# Antibody mutations at the interface with a TNase-like domain

The target is a TNase-like domain-containing protein.

Target sequence: MADVIYGIVTEVIDGDTFKVKVYYQSANNKAKYGDNETVRIANIDAPEIPSAAGLRAKVHLENKLKGRNVRLEIQARDTYGRLVCKVRLA

Starting antibody Fv, with each chain numbered sequentially: VH: EVKLEESGGGLVQPGGSMKLSCATSGFDLSKFFMDWVRQSPEKGLEWVAEILTEFYGGATYYAESVKGRFTISRDDSKRRVYLQMNTLRAEDTGIYYCTGLPSKDTYFQYWGQGTLVTVSA VL: DVVMTQTPLSLPVSLGNQASISCRSSQSLLTKNGITYLHWYLQKPGQSPKLLIYKVSNRASGVPDRFSGSGSGTDFTLKISRVEAEDLGVYFCSQALYSPETFGSGTKLEIK

Predicted structure:
């Protein structure tokens, strides 16, 4: 069973990475998560910013997620300290 | 082995319509942005359209010269990309390549053999 | 749109000699991350374009080391140290920093 948290998306960094302010963590979680986390979307690779394709992807992720509530199913924490997550709008 | 195979080109009169298809294999299409690039003697290589992955809502982008006339689409379950071309003009004549933009990169790494579109009265 | 200007448009060269192709962009391609999204493609006769060099100077898989790329800002160069018959075709530069992505007009490499 993967750990689950809920948060509000505060900043989109690029087409596959965003910051979240965490407001709920499941009591069944195996770990404790911070109030603010950086999320890397699982199984998605976006082109680099500042390239043209990277900016197109970032803009659409902003339109989809910025300011929204999200449910995050955590798969791992990567070597940069980001949470690798499956992401759904809550 | 990655393969992209375009089809559906041919001769069409100005004002006509045509739908191109790109059959893909050897990679997970659902994780790739897909593009059409065309080539003509007068204008060389021209980017035409891009469709993002379904994660990004299948968002589409078009060159100014084709906006409102062309529609790019994808069907990941069938491993296909399409280009619907309406209100064709002589200047749309060229070889149309389906291209793949691999994850994390900004270059057109995979190209099909191309399909010729000729718009002539 | 960013205009990519290549010179020369036609480049006859003897086998074994060096070839040099210039590509200039109408806008600077400098970025804050230090990466320049300038790529080179080769289209051999009767074939589709294939990636040759990416991000100015990186050879794509299977590309011989006689191909090298250099440059910065607005000025870029592709060099072939010893031209072989298989190098025949049209070379295109392209930029992927600004939307829309754009290509140079091409340089046709011809064997004398």
């Amino acid at each position: 069973m993967a750990d689950v948290i809920y948060g509000i998306v505060t900043e989109v960094i690029d087409g596959d990475t965003f910051k979240v302010k965490v407001y709920y963590q499941s009591a069944n979680n195996k770990a404790k998560y911070g109030d603010n986390e950086t999320v890397r979307i699982a199984n998605i690779d976006a082109p680099e910013i500042p390239s043209a394709a990277g900016l197109r992807a970032k803009v659409h992720l902003e339109n989809k997620l910025k300011g929204r509530n999200v449910r995050l199913e955590i798969q791992a924490r990567d070597t940069y300290g980001r949470l690798v997550c499956k992401v759904r709008l809550a | 082995e990655v393969k992209l195979e375009e089809s559906g080109g041919g001769l069409v009169q100005p004002g006509g319509s045509m739908k191109l298809s790109c059959a893909t294999s050897g990679f997970d299409l659902s994780k790739f942005f897909m593009d059409w690039v065309r080539q003509s003697p007068e204008k060389g290589l021209e980017w035409v359209a891009e469709i993002l992955t379904e994660f990004y809502g299948g968002a589409t982008y078009y060159a100014e010269s084709v906006k409102g006339r062309f529609t790019i689409s994808r069907d990941d379950s069938k491993r296909r990309v399409y280009l619907q071309m309406n209100t064709l003009r002589a200047e749309d004549t060229g070889i149309y390549y389906c291209t793949g933009l691999p994850s994390k990169d900004t270059y057109f790494q995979y190209w099909g053999q191309g399909t010729l579109v000729t718009v002539s009265a | 749109d960013v205009v990519m200007t290549q010179t020369p448009l036609s480049l006859p060269v003897s086998l074994g000699n060096q070839a040099s192709i210039s590509c200039r962009s109408s806008q600077s391609l400098l970025t804050k991350n230090g990466i320049t999204y300038l790529h080179w493609y080769l289209q051999k006769p009767g074939q589709s374009p294939k990636l040759l060099i990416y991000k100015v100077s990186n050879r794509a898989s299977g590309v011989p080391d006689r191909f090298s790329g250099s440059g910065s800002g607005t000025d870029f160069t592709l060099k072939i140290s010893r031209v072989e018959a298989e190098d025949l075709g049209v070379y295109f530069c392209s930029q992927a920093l600004y939307s829309p992505e754009t290509f140079g007009s091409g340089t046709k490499l011809e064997i004398k």

All structures here are models, and the effects on binding are computed estimates that no experiment has tested.

## CDR-L3 and CDR-H2

The first design makes the mutation VL L97->Q in CDR-L3, where the leucine rests against target P50 and forms a backbone-to-backbone hydrogen bond with target A52. It scores below the starting Fv, which remains the template, the best design so far. Glutamine keeps the hydrogen bond but loses P50, and VH Y56 loses touch with target I44. A polar amide is probably a poorer partner than leucine for the nonpolar proline ring.

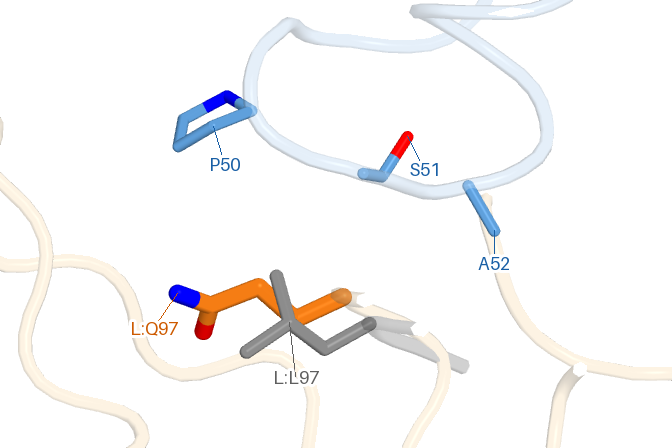
VL L97->Q beside target P50, S51 and A52, with the old side chain in gray, the new one in orange and target residues in blue. Throughout, dashed lines are the polar contacts of just the one model drawn; the discussion ignores those that don't recur across predictions.

VH Y56->K replaces a CDR-H2 tyrosine that lies against target G15, I44, A57 and H60 and hydrogen-bonds to the G15 backbone. The modelled interface deteriorates sharply. No reliable binding pose emerges, so the lysine's contacts are unknown, but a flexible, charged chain seems unlikely to replace a broad ring with a well-placed hydroxyl.

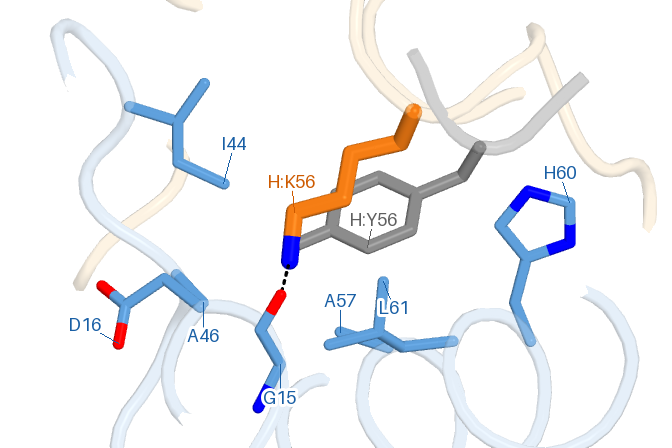
VH Y56->K with target G15, I44, A57 and H60.

VL L97->N puts a shorter amide in place of the leucine that touches target P50 and bonds to A52. This mutation is predicted to diminish binding. The pose is too uncertain to interpret, although the result fits the idea that P50 favors leucine's nonpolar surface.

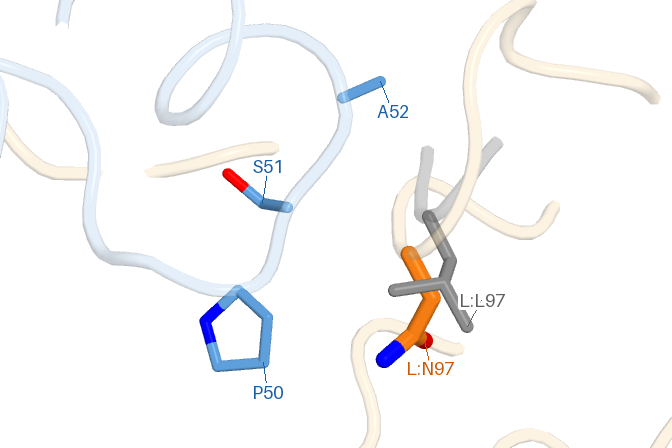
VL L97->N near target P50, S51 and A52.

VH F55 sits against target I41, I44 and L61, with its backbone hydrogen-bonded to target K64. The design carrying VH F55->L scores below the template. Again the model gives no dependable pose. Leucine is hydrophobic too, so the likely shortfall is in size or shape: a phenyl ring may span these aliphatic side chains more fully.

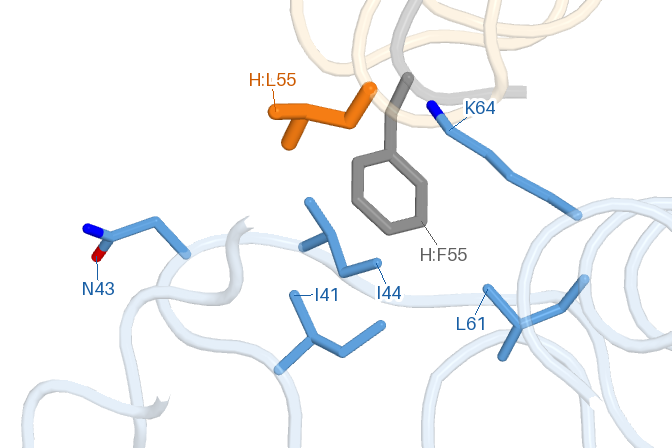
VH F55->L with target I41, I44, L61 and K64.

## The light chain around target E48

VL I35->K changes a CDR-L1 isoleucine that only grazes target E48. The modelled interface improves, and this design becomes the template. The lysine lies along E48 and forms a salt bridge with it, so the gain plausibly comes from giving an acidic group a positive partner. VH Y56 loses its contact with target I44 here too, which suggests that this contact is dispensable.

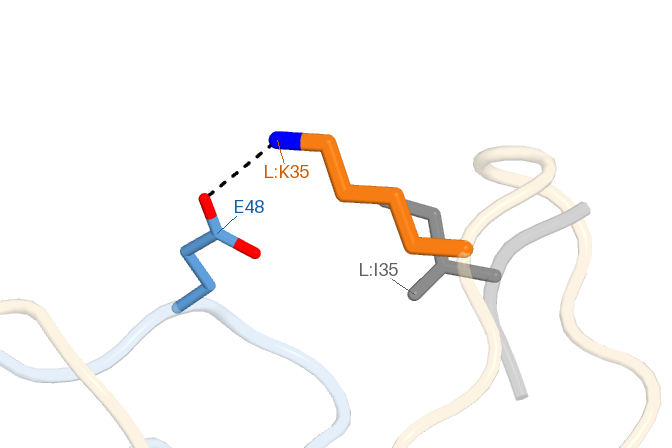
VL I35->K next to target E48.

Target E48 also has a salt bridge with VL K55 in CDR-L2, and the next design makes VL K55->Y. It scores below the template, so K55 stays. The tyrosine finds no lasting contact with the target, and VL Y37 stops leaning on E48. New contacts from VH Y56 to target I44 and L61, and a hydrogen bond from VH S103 to target D45, do not compensate. E48 appears to benefit from both lysines.

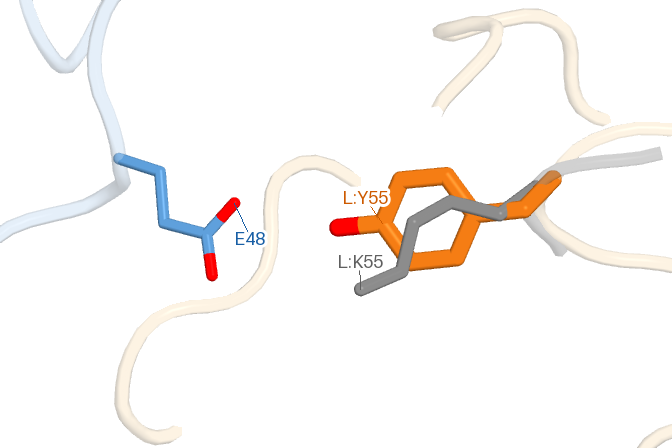
VL K55->Y next to target E48.

VL Y37->F removes the hydroxyl from a CDR-L1 tyrosine that hydrogen-bonds to target E48 and rests against E48, P50 and S51. The mutation is predicted to boost binding substantially and joins K35 in the template. Phenylalanine gives up the hydrogen bond but keeps the other contacts and adds target I49. Across the interface, VH L52 meets target R56, and VH Y61 shifts from the R56 backbone to target H60, while VH Y56 loses a backbone hydrogen bond to H60. With two lysines already serving E48, the hydroxyl may be unnecessary, and the plain ring may settle better against the loop.

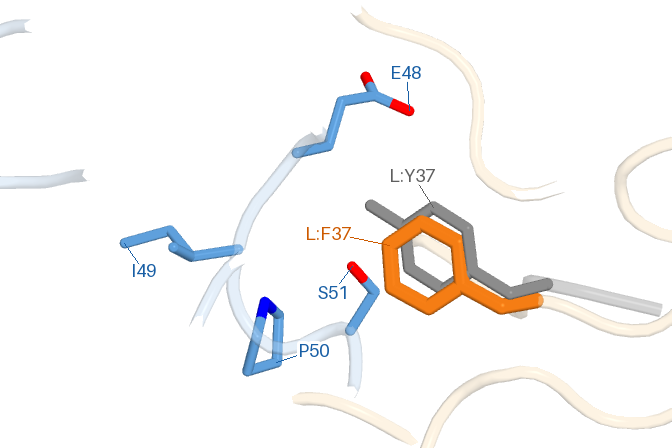
VL Y37->F against target E48, I49, P50 and S51.

## The contacts at target R56 and A52

VH L52->F enlarges the CDR-H2 leucine that now touches target R56. This design scores far below the template. The ring reaches both R56 and A57, and VH Y56 regains target I44 and its backbone bond to target H60, but VH Y61 loses its hydrogen bond and packing with H60. The extra bulk probably displaces neighboring residues, so added contacts need not mean a better fit.

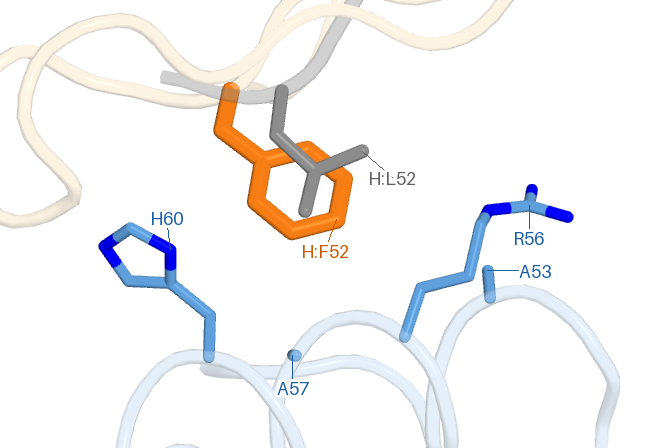
VH L52->F with target A53, R56, A57 and H60.

VL L97->I swaps the leucine at target P50 and A52 for its isomer. The modelled interface deteriorates. The backbone bond to A52 survives, but the P50 contact does not. VL E101 now touches A52, and VH D105 comes close to the similarly charged target E48. Hydrophobicity alone seems insufficient: isoleucine branches nearer the backbone and may be the wrong shape to reach the proline.

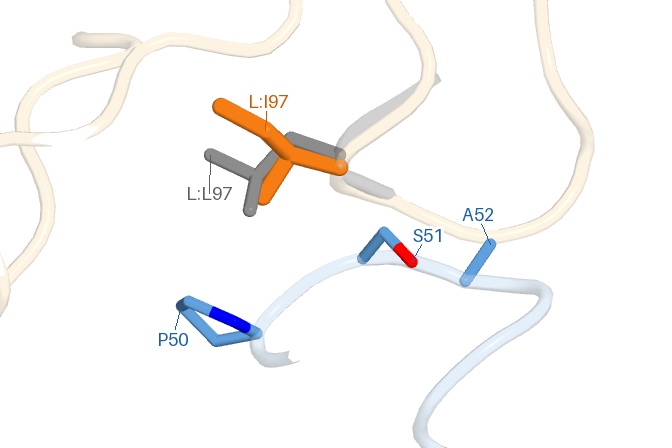
VL L97->I near target P50, S51 and A52.

VL L97->E places a negative charge at the same leucine, beside target P50 and A52. A large loss of binding is predicted. Once more the backbone bond persists while P50 is lost, and VH Y61 no longer lies against target H60. Glutamate probably adds the cost of shielding an unpaired charge from water to the loss of leucine's fit.

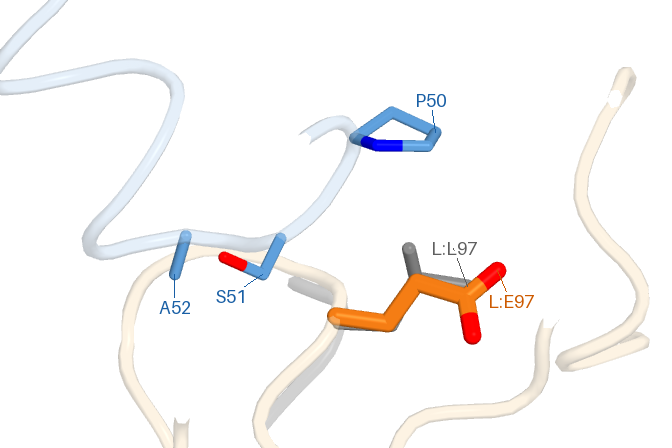
VL L97->E near target P50, S51 and A52.

The neighboring tyrosine makes only a glancing contact with target A52. With VL Y98->N, the design scores about level with the template, and the mutation is not carried forward. Asparagine is just as marginal a partner for A52, suggesting that this side chain contributes little. VH D105 again approaches target E48, here without an evident net cost.

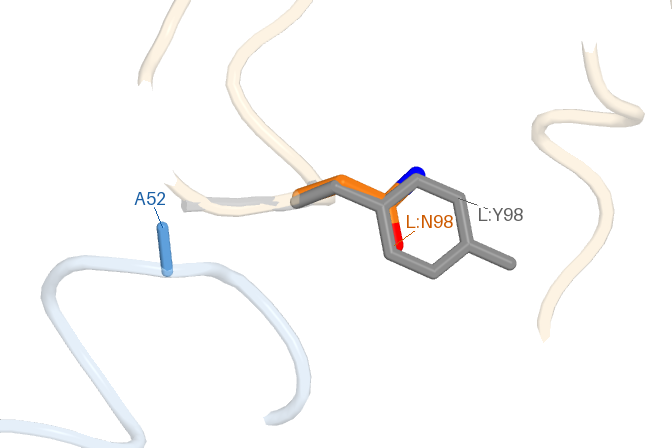
VL Y98->N near target A52.

## CDR-H3 and CDR-L1 along the target's D45–S51 loop

VH D105->G removes a CDR-H3 aspartate that just brushes target P47. The design scores above the template and replaces it. Glycine makes no more contact with P47, but VH S103 gains a hydrogen bond to target D45. The benefit may be indirect: glycine could let the loop adjust, and it removes a negative charge that strays near target E48 in some models.

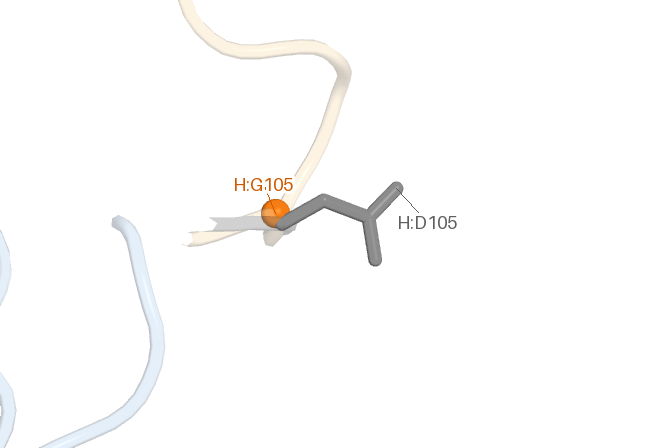
VH D105->G, with no target residue close enough to be drawn.

VL F37->Y restores the hydroxyl to the ring lying against target E48, I49, P50 and S51, now in the presence of VH G105. This reversal is predicted to diminish binding, so F37 stays. Tyrosine hydrogen-bonds to E48 and the I49 backbone, and VH Y56 regains target I44. However, the ring no longer rests on I49, VL K35 no longer lies along E48, and VH L52 loses target R56. In both comparisons, close packing seems to be worth more than the hydroxyl's hydrogen bonds.

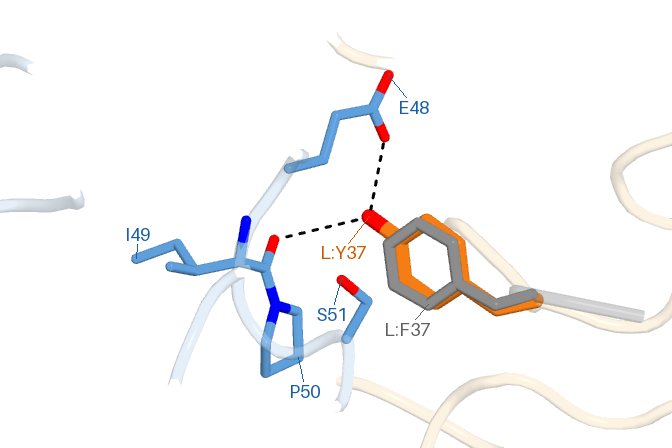
VL F37->Y against target E48, I49, P50 and S51.

VL T31->W puts a large ring in place of a small CDR-L1 residue touching target P50. The modelled interface deteriorates. Tryptophan still contacts P50 and VL E101 picks up target A52, but VL N33 loses its hydrogen bond to the target I49 backbone. The bulk may push CDR-L1 out of position.

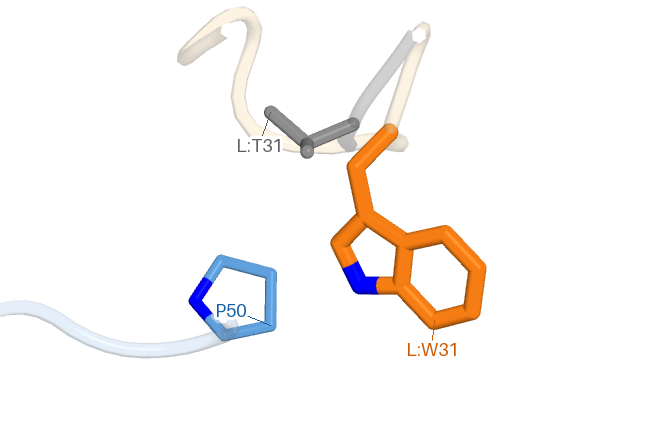
VL T31->W beside target P50.

VL F37->V shrinks the side chain that spans target E48 through S51. This design scores below the template. Valine reaches only S51, VL K35 loses E48 along with its salt bridge, and VL N33 loses its bond to the target I49 backbone. New contacts from VH T106 to target E48 and from VL E101 to target A52 do not make up the difference. The phenyl ring probably both covers the loop and holds it where neighboring residues can engage it.

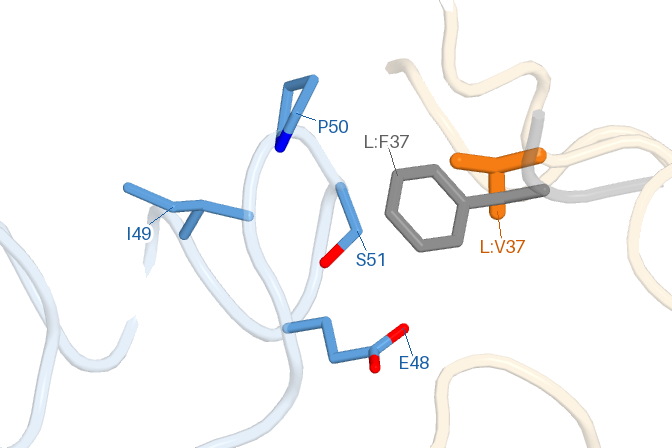
VL F37->V with target E48, I49, P50 and S51.

## CDR-H2 against target G15 and H60

VH Y56->T keeps a hydroxyl but removes the ring, which in this template touches target G15, A57 and H60 and hydrogen-bonds to the G15 backbone. The mutation is predicted to diminish binding greatly and is dropped. Threonine engages only H60, through packing and a backbone hydrogen bond. VH F55 loses target L61 and K64, and VH L52 moves from target R56 to H60. Gains by VH F33 at target A46 and VH Y61 at the R56 backbone do not rescue it. Together with the lysine result, this suggests that the position needs tyrosine's reach and flat surface.

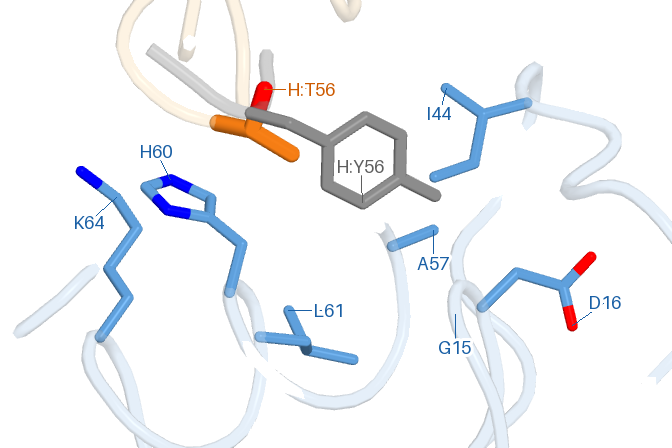
VH Y56->T with target G15, A57, H60, L61 and K64.

## What the target wants from a binder

The best design combines VL I35->K, VL Y37->F and VH D105->G. It scores far above the starting Fv, and its interface is modelled with confidence.

Its sequence is: VH: EVKLEESGGGLVQPGGSMKLSCATSGFDLSKFFMDWVRQSPEKGLEWVAEILTEFYGGATYYAESVKGRFTISRDDSKRRVYLQMNTLRAEDTGIYYCTGLPSKGTYFQYWGQGTLVTVSA VL: DVVMTQTPLSLPVSLGNQASISCRSSQSLLTKNGKTFLHWYLQKPGQSPKLLIYKVSNRASGVPDRFSGSGSGTDFTLKISRVEAEDLGVYFCSQALYSPETFGSGTKLEIK

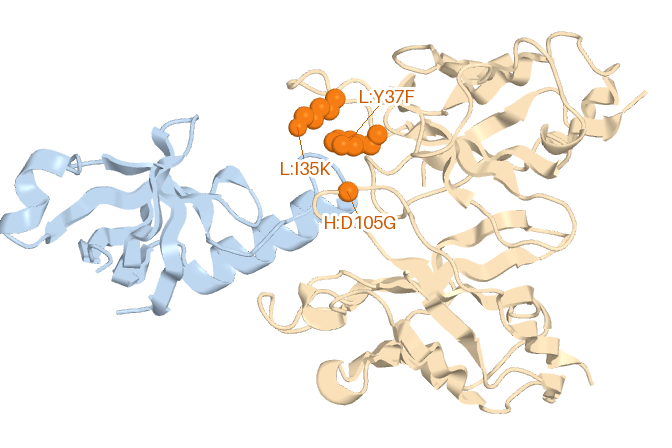
The whole final complex, with the target in pale blue, the binder in pale orange and the side chains that differ from the start as orange spheres.

Along the target's E48–A52 stretch, the predictions favor positive charge beside a closely fitted nonpolar surface. VL K35 and K55 pair with E48, VL F37 covers E48 through S51, and VL L97 fits P50 while its backbone bonds to A52. The small VL T31 appears to leave VL N33 free to bond to the I49 backbone. Nearby, glycine is preferred to aspartate at VH 105.

On the heavy-chain side, they favor aromatic residues: VH F55 against target I41, I44 and L61, and VH Y56 between target G15, A57 and H60. Target R56 is met by the moderately sized VH L52 and by salt bridges from VH E50 and VL E101, though those two acidic residues were never varied.

The predictions argue against extra bulk at VH 52 or VL 31, a hydroxyl or a small side chain at VL 37, and the loss of VL K55 or the rings at VH 55 and 56. At VL 97, every alternative tried falls short of leucine, with the acidic one faring worst.